The target is an HTH luxR-type domain-containing protein from Bacillota.

Target sequence: MKDFENCSETVLIRRARRGDIQAFGVLYGRIYKELYRFALYTMRHKQDAEDVVSETVVAAYEGIDRLKKEESFRSWIFTILANQCKKRFLRKGETEELSDELIAEEPDHASDHDVREALMLLGEDDRLIVAWSVLGGYSSEEIGKILEMNPATVRSRKSRALEQMHRILEN

Starting minibinder sequence: EKEDRIEELFDKFAELLDIFEGDPEAWPFVLDFLFRVAFRILKKKFGFDDEEDIERMLYRFYLKIYKKNNRR

Every structure and outcome described here was predicted by computer, and none was measured.

## Phe33 to Trp

Changing Phe33 to Trp, in the binder's second helix, gave a poorer predicted binder. Phe33 had nestled among the target's Ile21, Phe24, Tyr28, Val57 and Tyr61, a hydrophobic patch well suited to an aromatic ring. The mutant could not be placed reliably on the target, perhaps because the larger indole did not match the shape of that patch. The starting sequence remained the working design.

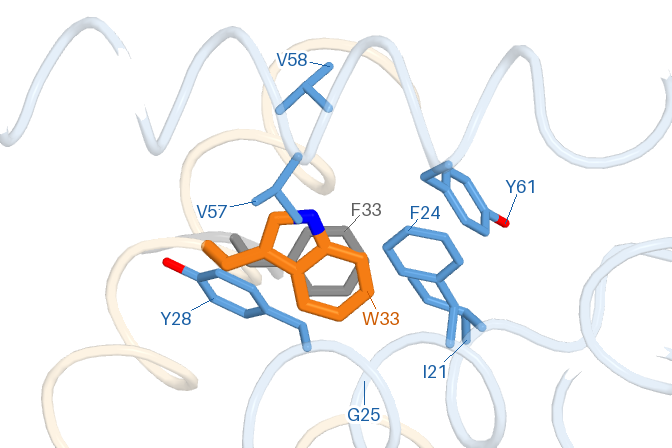
Binder Phe33 (gray) to Trp (orange), with target residues in blue, including Ile21, Phe24, Tyr28, Val57 and Tyr61. These views use one predicted model apiece and draw its polar contacts as dashes; the text goes by what most predictions agree on, which may be fewer bonds.

## Leu16 to Gln

In the binder's first helix, Leu16 to Gln was expected to hurt and was discarded. The leucine had rested against target Gln22 and Gly25, whereas the mutant had no dependable binding position. Glycine leaves a helix surface open to close packing, and a polar amide probably covered that spot less well than leucine.

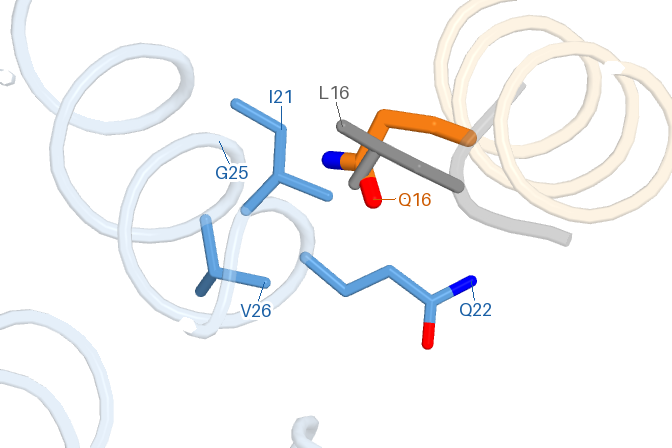
Binder Leu16 to Gln, with target Ile21, Gln22, Gly25 and Val26.

## Glu15 to Gln

The neighboring mutation, Glu15 to Gln, was predicted to be harmless but brought no gain. Both residues formed a hydrogen bond to target Gln22, suggesting that this interaction did not need a negative charge. The working design kept Glu15.

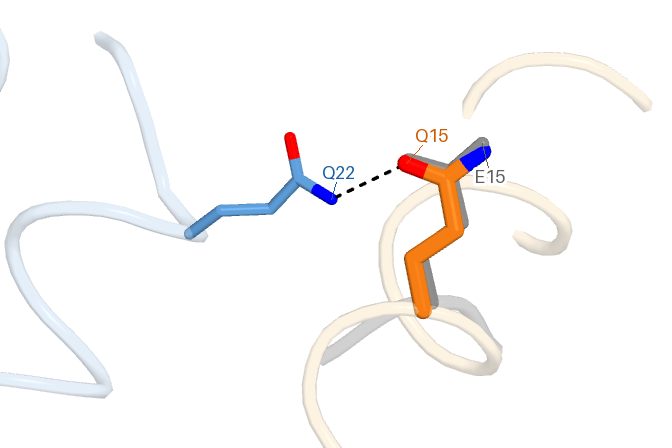
Binder Glu15 to Gln, beside target Gln22.

## Ala26 to Tyr

Ala26 to Tyr, at the start of the binder's second helix, was a predicted loss. Alanine had touched target Tyr32 and made a backbone hydrogen bond with it. The modelled complex became uncertain with tyrosine, so no new contacts could be read to explain the loss.

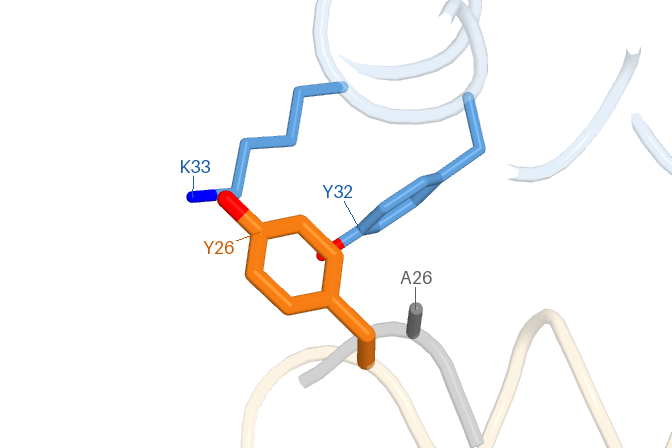
Binder Ala26 to Tyr, overlaid on the working design's pose, with target Tyr32 and Lys33.

## Ala26 to Met

At the same position, Ala26 to Met was predicted to destabilize the complex. Alanine's close approach to target Tyr32 gave way to a poorly defined arrangement of the two proteins. Methionine may have disturbed that approach in this version of the binder, but the cause was unclear, and Ala26 stayed.

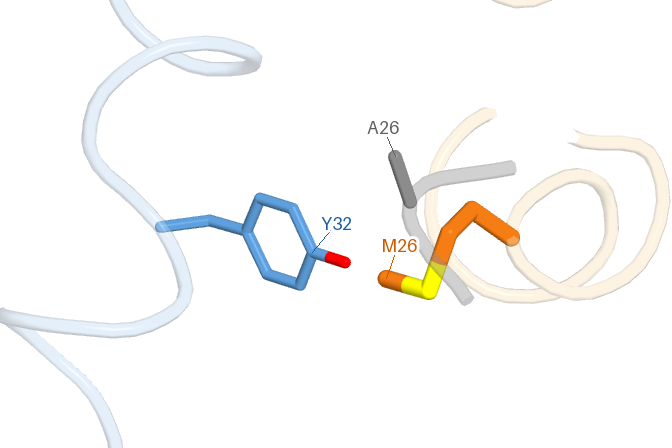
Binder Ala26 to Met, overlaid on the working design's pose, with target Tyr32.

## Val37 to Phe

Farther along the second helix, Val37 to Phe was predicted to be harmful. Valine had fitted against target Ile21 and Tyr61, which also contacted binder Phe33. The mutant found no convincing fit, possibly because another ring crowded this shared surface, and it was dropped.

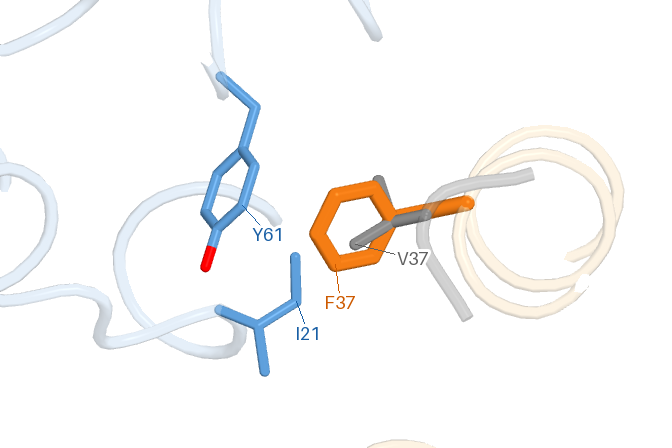
Binder Val37 to Phe, with target Ile21 and Tyr61.

## Lys12 to Asn

The first-helix mutant Lys12 to Asn was a poorer predicted binder. Lysine had lain against target Gln22 and made a backbone hydrogen bond to it, but the mutant's placement was unreliable. Asparagine has little nonpolar surface and tends to disfavor helices, and either property might have weakened this contact.

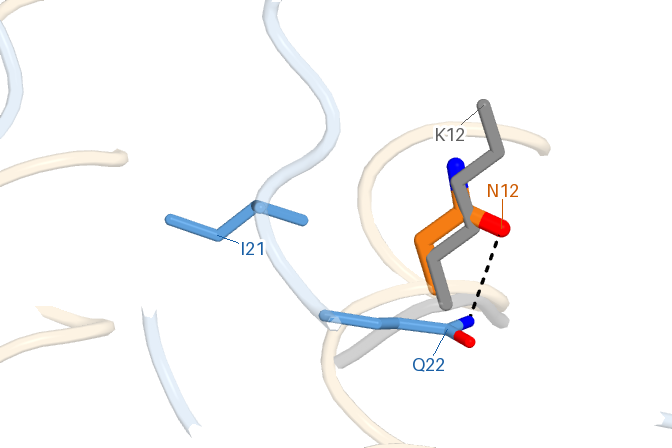
Binder Lys12 to Asn, with target Ile21 and Gln22.

## Arg36 to Phe

A predicted loss followed from Arg36 to Phe in the second helix. Arginine had leaned on target Ser54 and Val58, a reminder that long charged side chains also provide packing surface. No trustworthy complex emerged with phenylalanine, whose rigid ring may have suited this partly polar site less well. The working design was still the starting sequence.

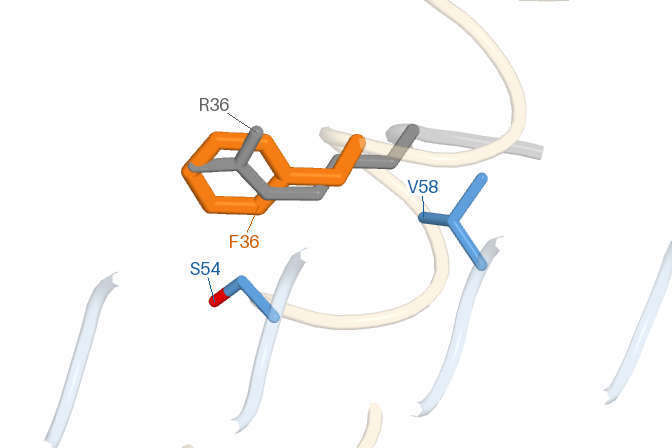
Binder Arg36 to Phe, with target Ser54 and Val58.

## Lys43 to Arg

Lys43 to Arg, late in the second helix, was predicted to be helpful and entered the working design. Neither residue made a lasting contact with the target, and both carry a positive charge, so the contacts did not explain the gain.

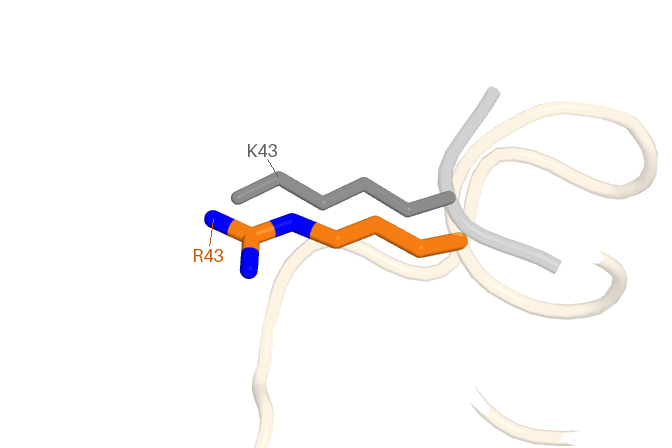
Binder Lys43 to Arg, with no target residue near enough to be drawn.

## Phe20 to Tyr

Adding a hydroxyl in the first helix, through Phe20 to Tyr, left predicted binding about the same. In the working design, phenylalanine met target Val26 and Gly29, while tyrosine retained only the Gly29 contact. An aromatic ring over that glycine may have been sufficient. Phe20 was kept.

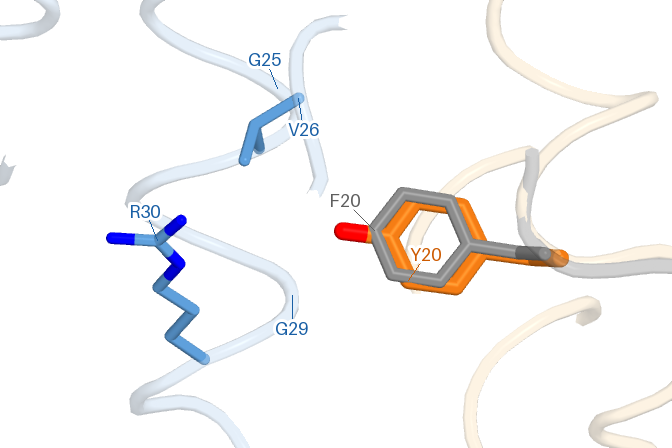
Binder Phe20 to Tyr, with target Gly25, Val26, Gly29 and Arg30.

## Glu25 to Lys

Glu25 to Lys, in the loop between the binder's first two helices, was expected to hurt. Glutamate had formed a salt bridge with target Lys33, whereas the new lysine only grazed target Tyr32. Replacing an attractive pair with like charges was the likely cause, and the mutation was rejected.

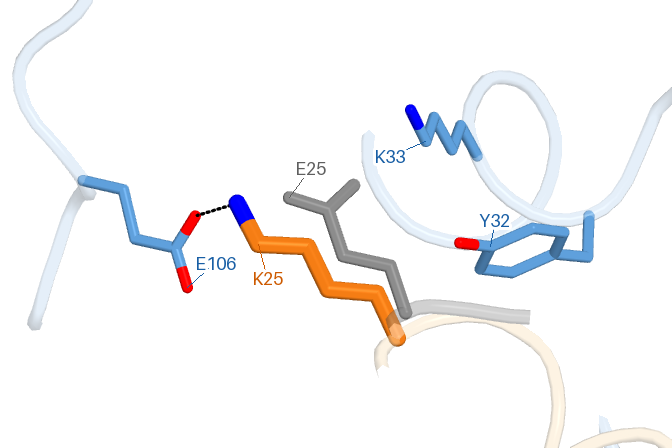
Binder Glu25 to Lys, with target Tyr32, Lys33 and Glu106.

## Ile19 to Phe

Ile19 to Phe, in the first helix, produced a large predicted gain. Isoleucine had reached only target Phe4. The phenylalanine kept that contact and extended to target Met1, Glu5 and Val26, so its broad ring probably buried more surface around the target's N-terminal end. Phe19 joined Arg43 in the working design.

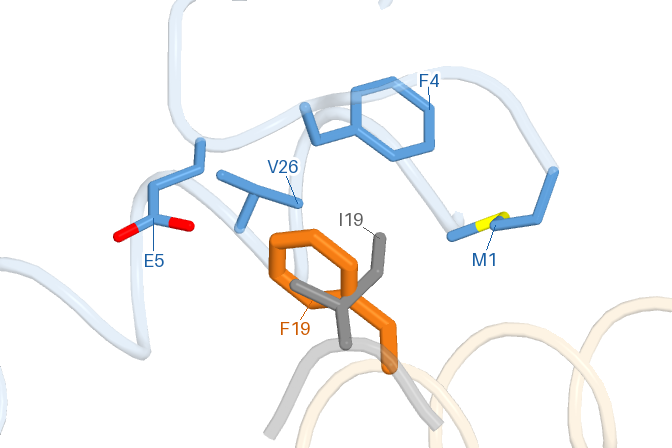
Binder Ile19 to Phe, with target Met1, Phe4, Glu5 and Val26.

## Val30 to Ile

In the second helix, Val30 to Ile was predicted to stabilize the complex and was carried forward. Valine had only skimmed target Gly25 and Tyr28, while isoleucine, one carbon larger, settled against Tyr28. A backbone hydrogen bond between binder Glu25 and target Tyr32 disappeared, but the closer hydrophobic fit apparently outweighed it.

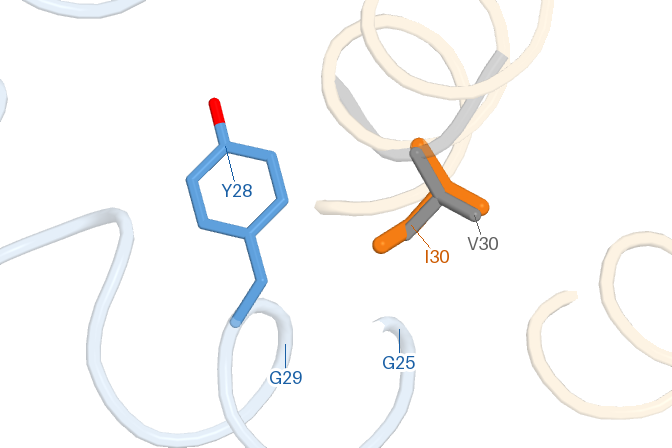
Binder Val30 to Ile, with target Gly25, Tyr28 and Gly29.

## Lys12 to Ile

Back in the first helix, Lys12 to Ile made no appreciable difference to predicted binding and was not adopted. Isoleucine preserved both the packing and the backbone hydrogen bond with target Gln22. Together with the earlier asparagine mutant, this suggested that nonpolar surface mattered more here than positive charge.

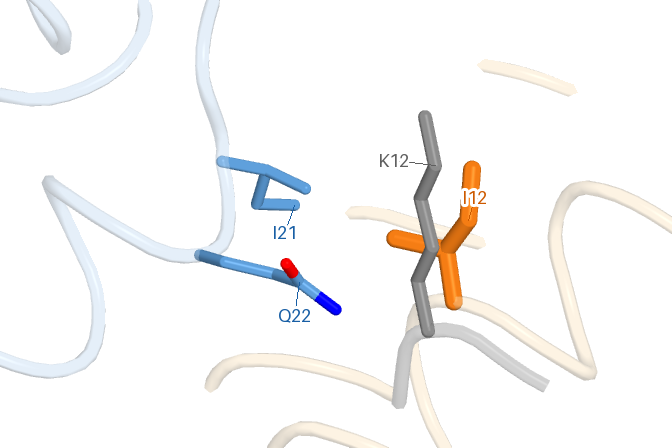
Binder Lys12 to Ile, with target Ile21 and Gln22.

## Phe33 to Val

The second-helix mutant Phe33 to Val was a far poorer predicted binder. Without the ring that had spanned target Ile21, Phe24, Tyr28, Val57 and Tyr61, the binder had no well-defined position. Valine was probably too small to fill the site. Since tryptophan had also been a predicted loss, the patch seemed to call for phenylalanine's particular size and shape.

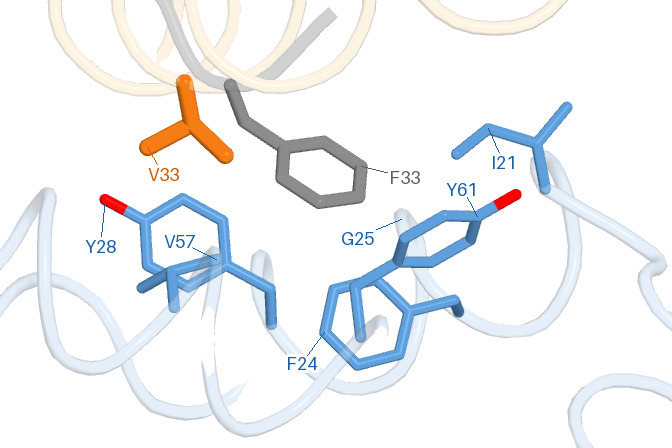
Binder Phe33 to Val, with target residues including Ile21, Phe24, Tyr28, Val57 and Tyr61.

## Lys44 to His

Lys44 to His, late in the second helix, was predicted to be neutral. Lysine had made only glancing contact with target Glu62, and histidine did not consistently touch the target. There was presumably little to lose at this edge of the interface, and Lys44 remained.

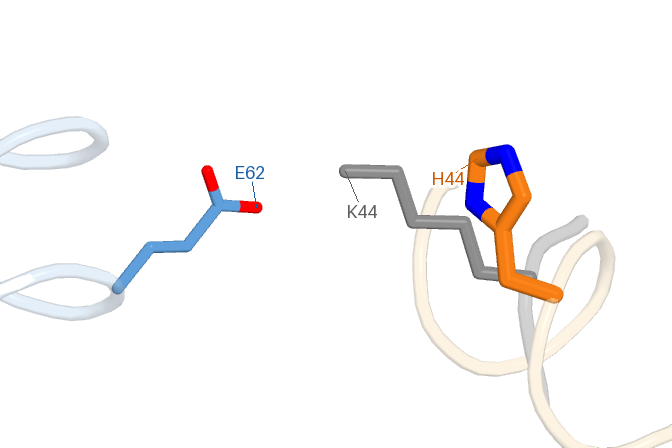
Binder Lys44 to His, with target Glu62.

## Ala26 to Phe

At the start of the second helix, Ala26 to Phe was predicted to be harmless, though no improvement. Phenylalanine kept alanine's packing and backbone hydrogen bond with target Tyr32 and also reached target Tyr28 and Gly29. Along the same helix, binder Phe29 gained contact with target Val53, binder Phe33 met target Val58, and binder Arg36 formed a hydrogen bond to target Ser54.

In the first helix, however, binder Lys12 lost its packing against target Gln22, and binder Phe19 drew away from target Phe4 and Val26. Gains on one helix appeared to cancel losses on the other, and Ala26 was retained. Bulk alone therefore could not explain the tyrosine and methionine results. Those mutants lacked Arg43, Phe19 and Ile30, which may have made the binder more tolerant.

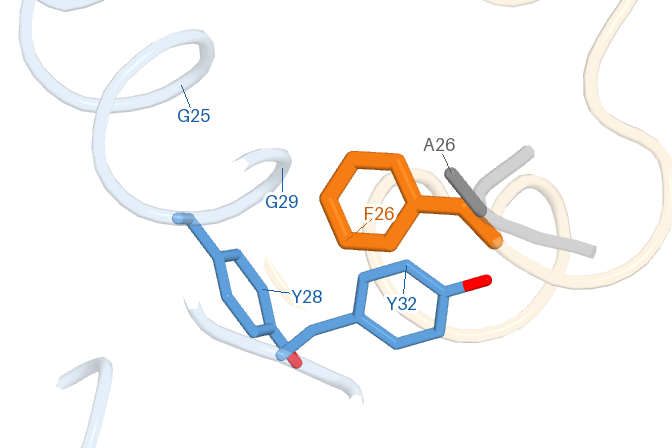
Binder Ala26 to Phe, with target Gly25, Tyr28, Gly29 and Tyr32.

## Arg56 to Glu

Predicted binding was essentially unchanged by Arg56 to Glu in the binder's third helix. Neither side chain engaged the target in a sustained way, which probably explained why this charge reversal was tolerated. It was not carried forward.

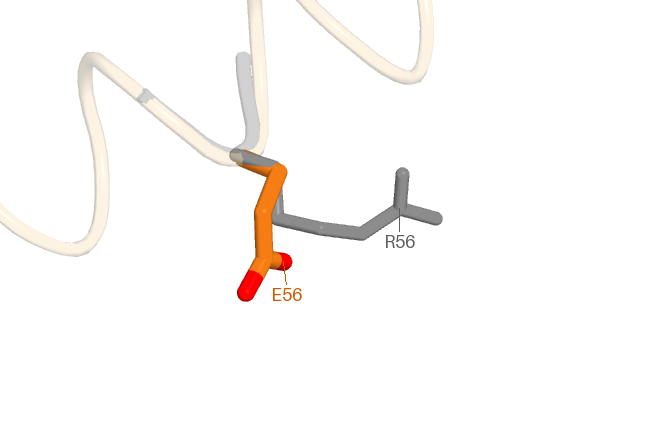
Binder Arg56 to Glu, with no target residue close enough to be shown.

## The resulting design

The best design combined Lys43 to Arg, Ile19 to Phe and Val30 to Ile. It was a far better predicted binder than the starting sequence, and its interface was modelled with confidence.

Final sequence: EKEDRIEELFDKFAELLDFFEGDPEAWPFILDFLFRVAFRILRKKFGFDDEEDIERMLYRFYLKIYKKNNRR

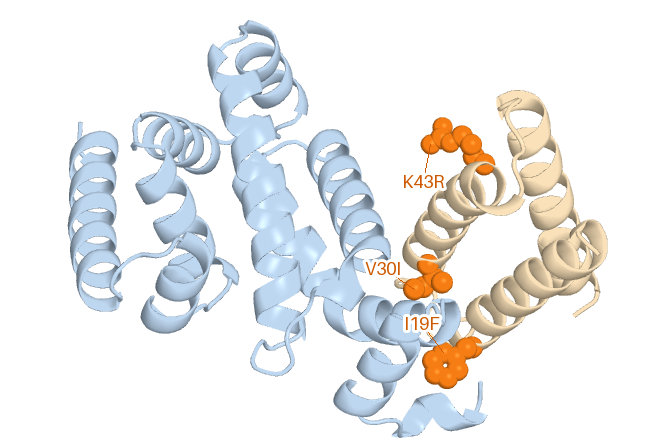
The whole final complex, with the target in pale blue, the binder in pale orange, and binder Phe19, Ile30 and Arg43 as orange spheres.

## What the target wants from a binder

The predictions favored a closely fitted hydrophobic face built from two helices. On the second helix, Phe33 occupied the patch formed by target Ile21, Phe24, Tyr28, Val57 and Tyr61, with compact Val37 beside it and Ile30 reaching target Tyr28. Binder Phe29, never mutated, lay against target Tyr28, Tyr32 and Tyr36. On the first helix, the preference was for nonpolar Leu16 over target Gly25 and for Phe19 against the target's N-terminal end, while either Phe or Tyr served at position 20.

Around that core, the models favored acidic Glu25 opposite target Lys33, and they accepted Glu or Gln at binder position 15 and Lys or Ile at position 12, all facing target Gln22. Binder Asp32 hydrogen-bonded to target Ser54 and binder Arg40 formed a salt bridge with target Glu62, although neither was varied. Arg43 was preferred for reasons the contacts did not reveal.

The predictions argued against enlarging or shrinking binder Phe33, putting phenylalanine at position 36 or 37, using Gln at 16 or Asn at 12, and reversing the charge at 25. At position 26, none of the larger residues tried was predicted to improve on alanine.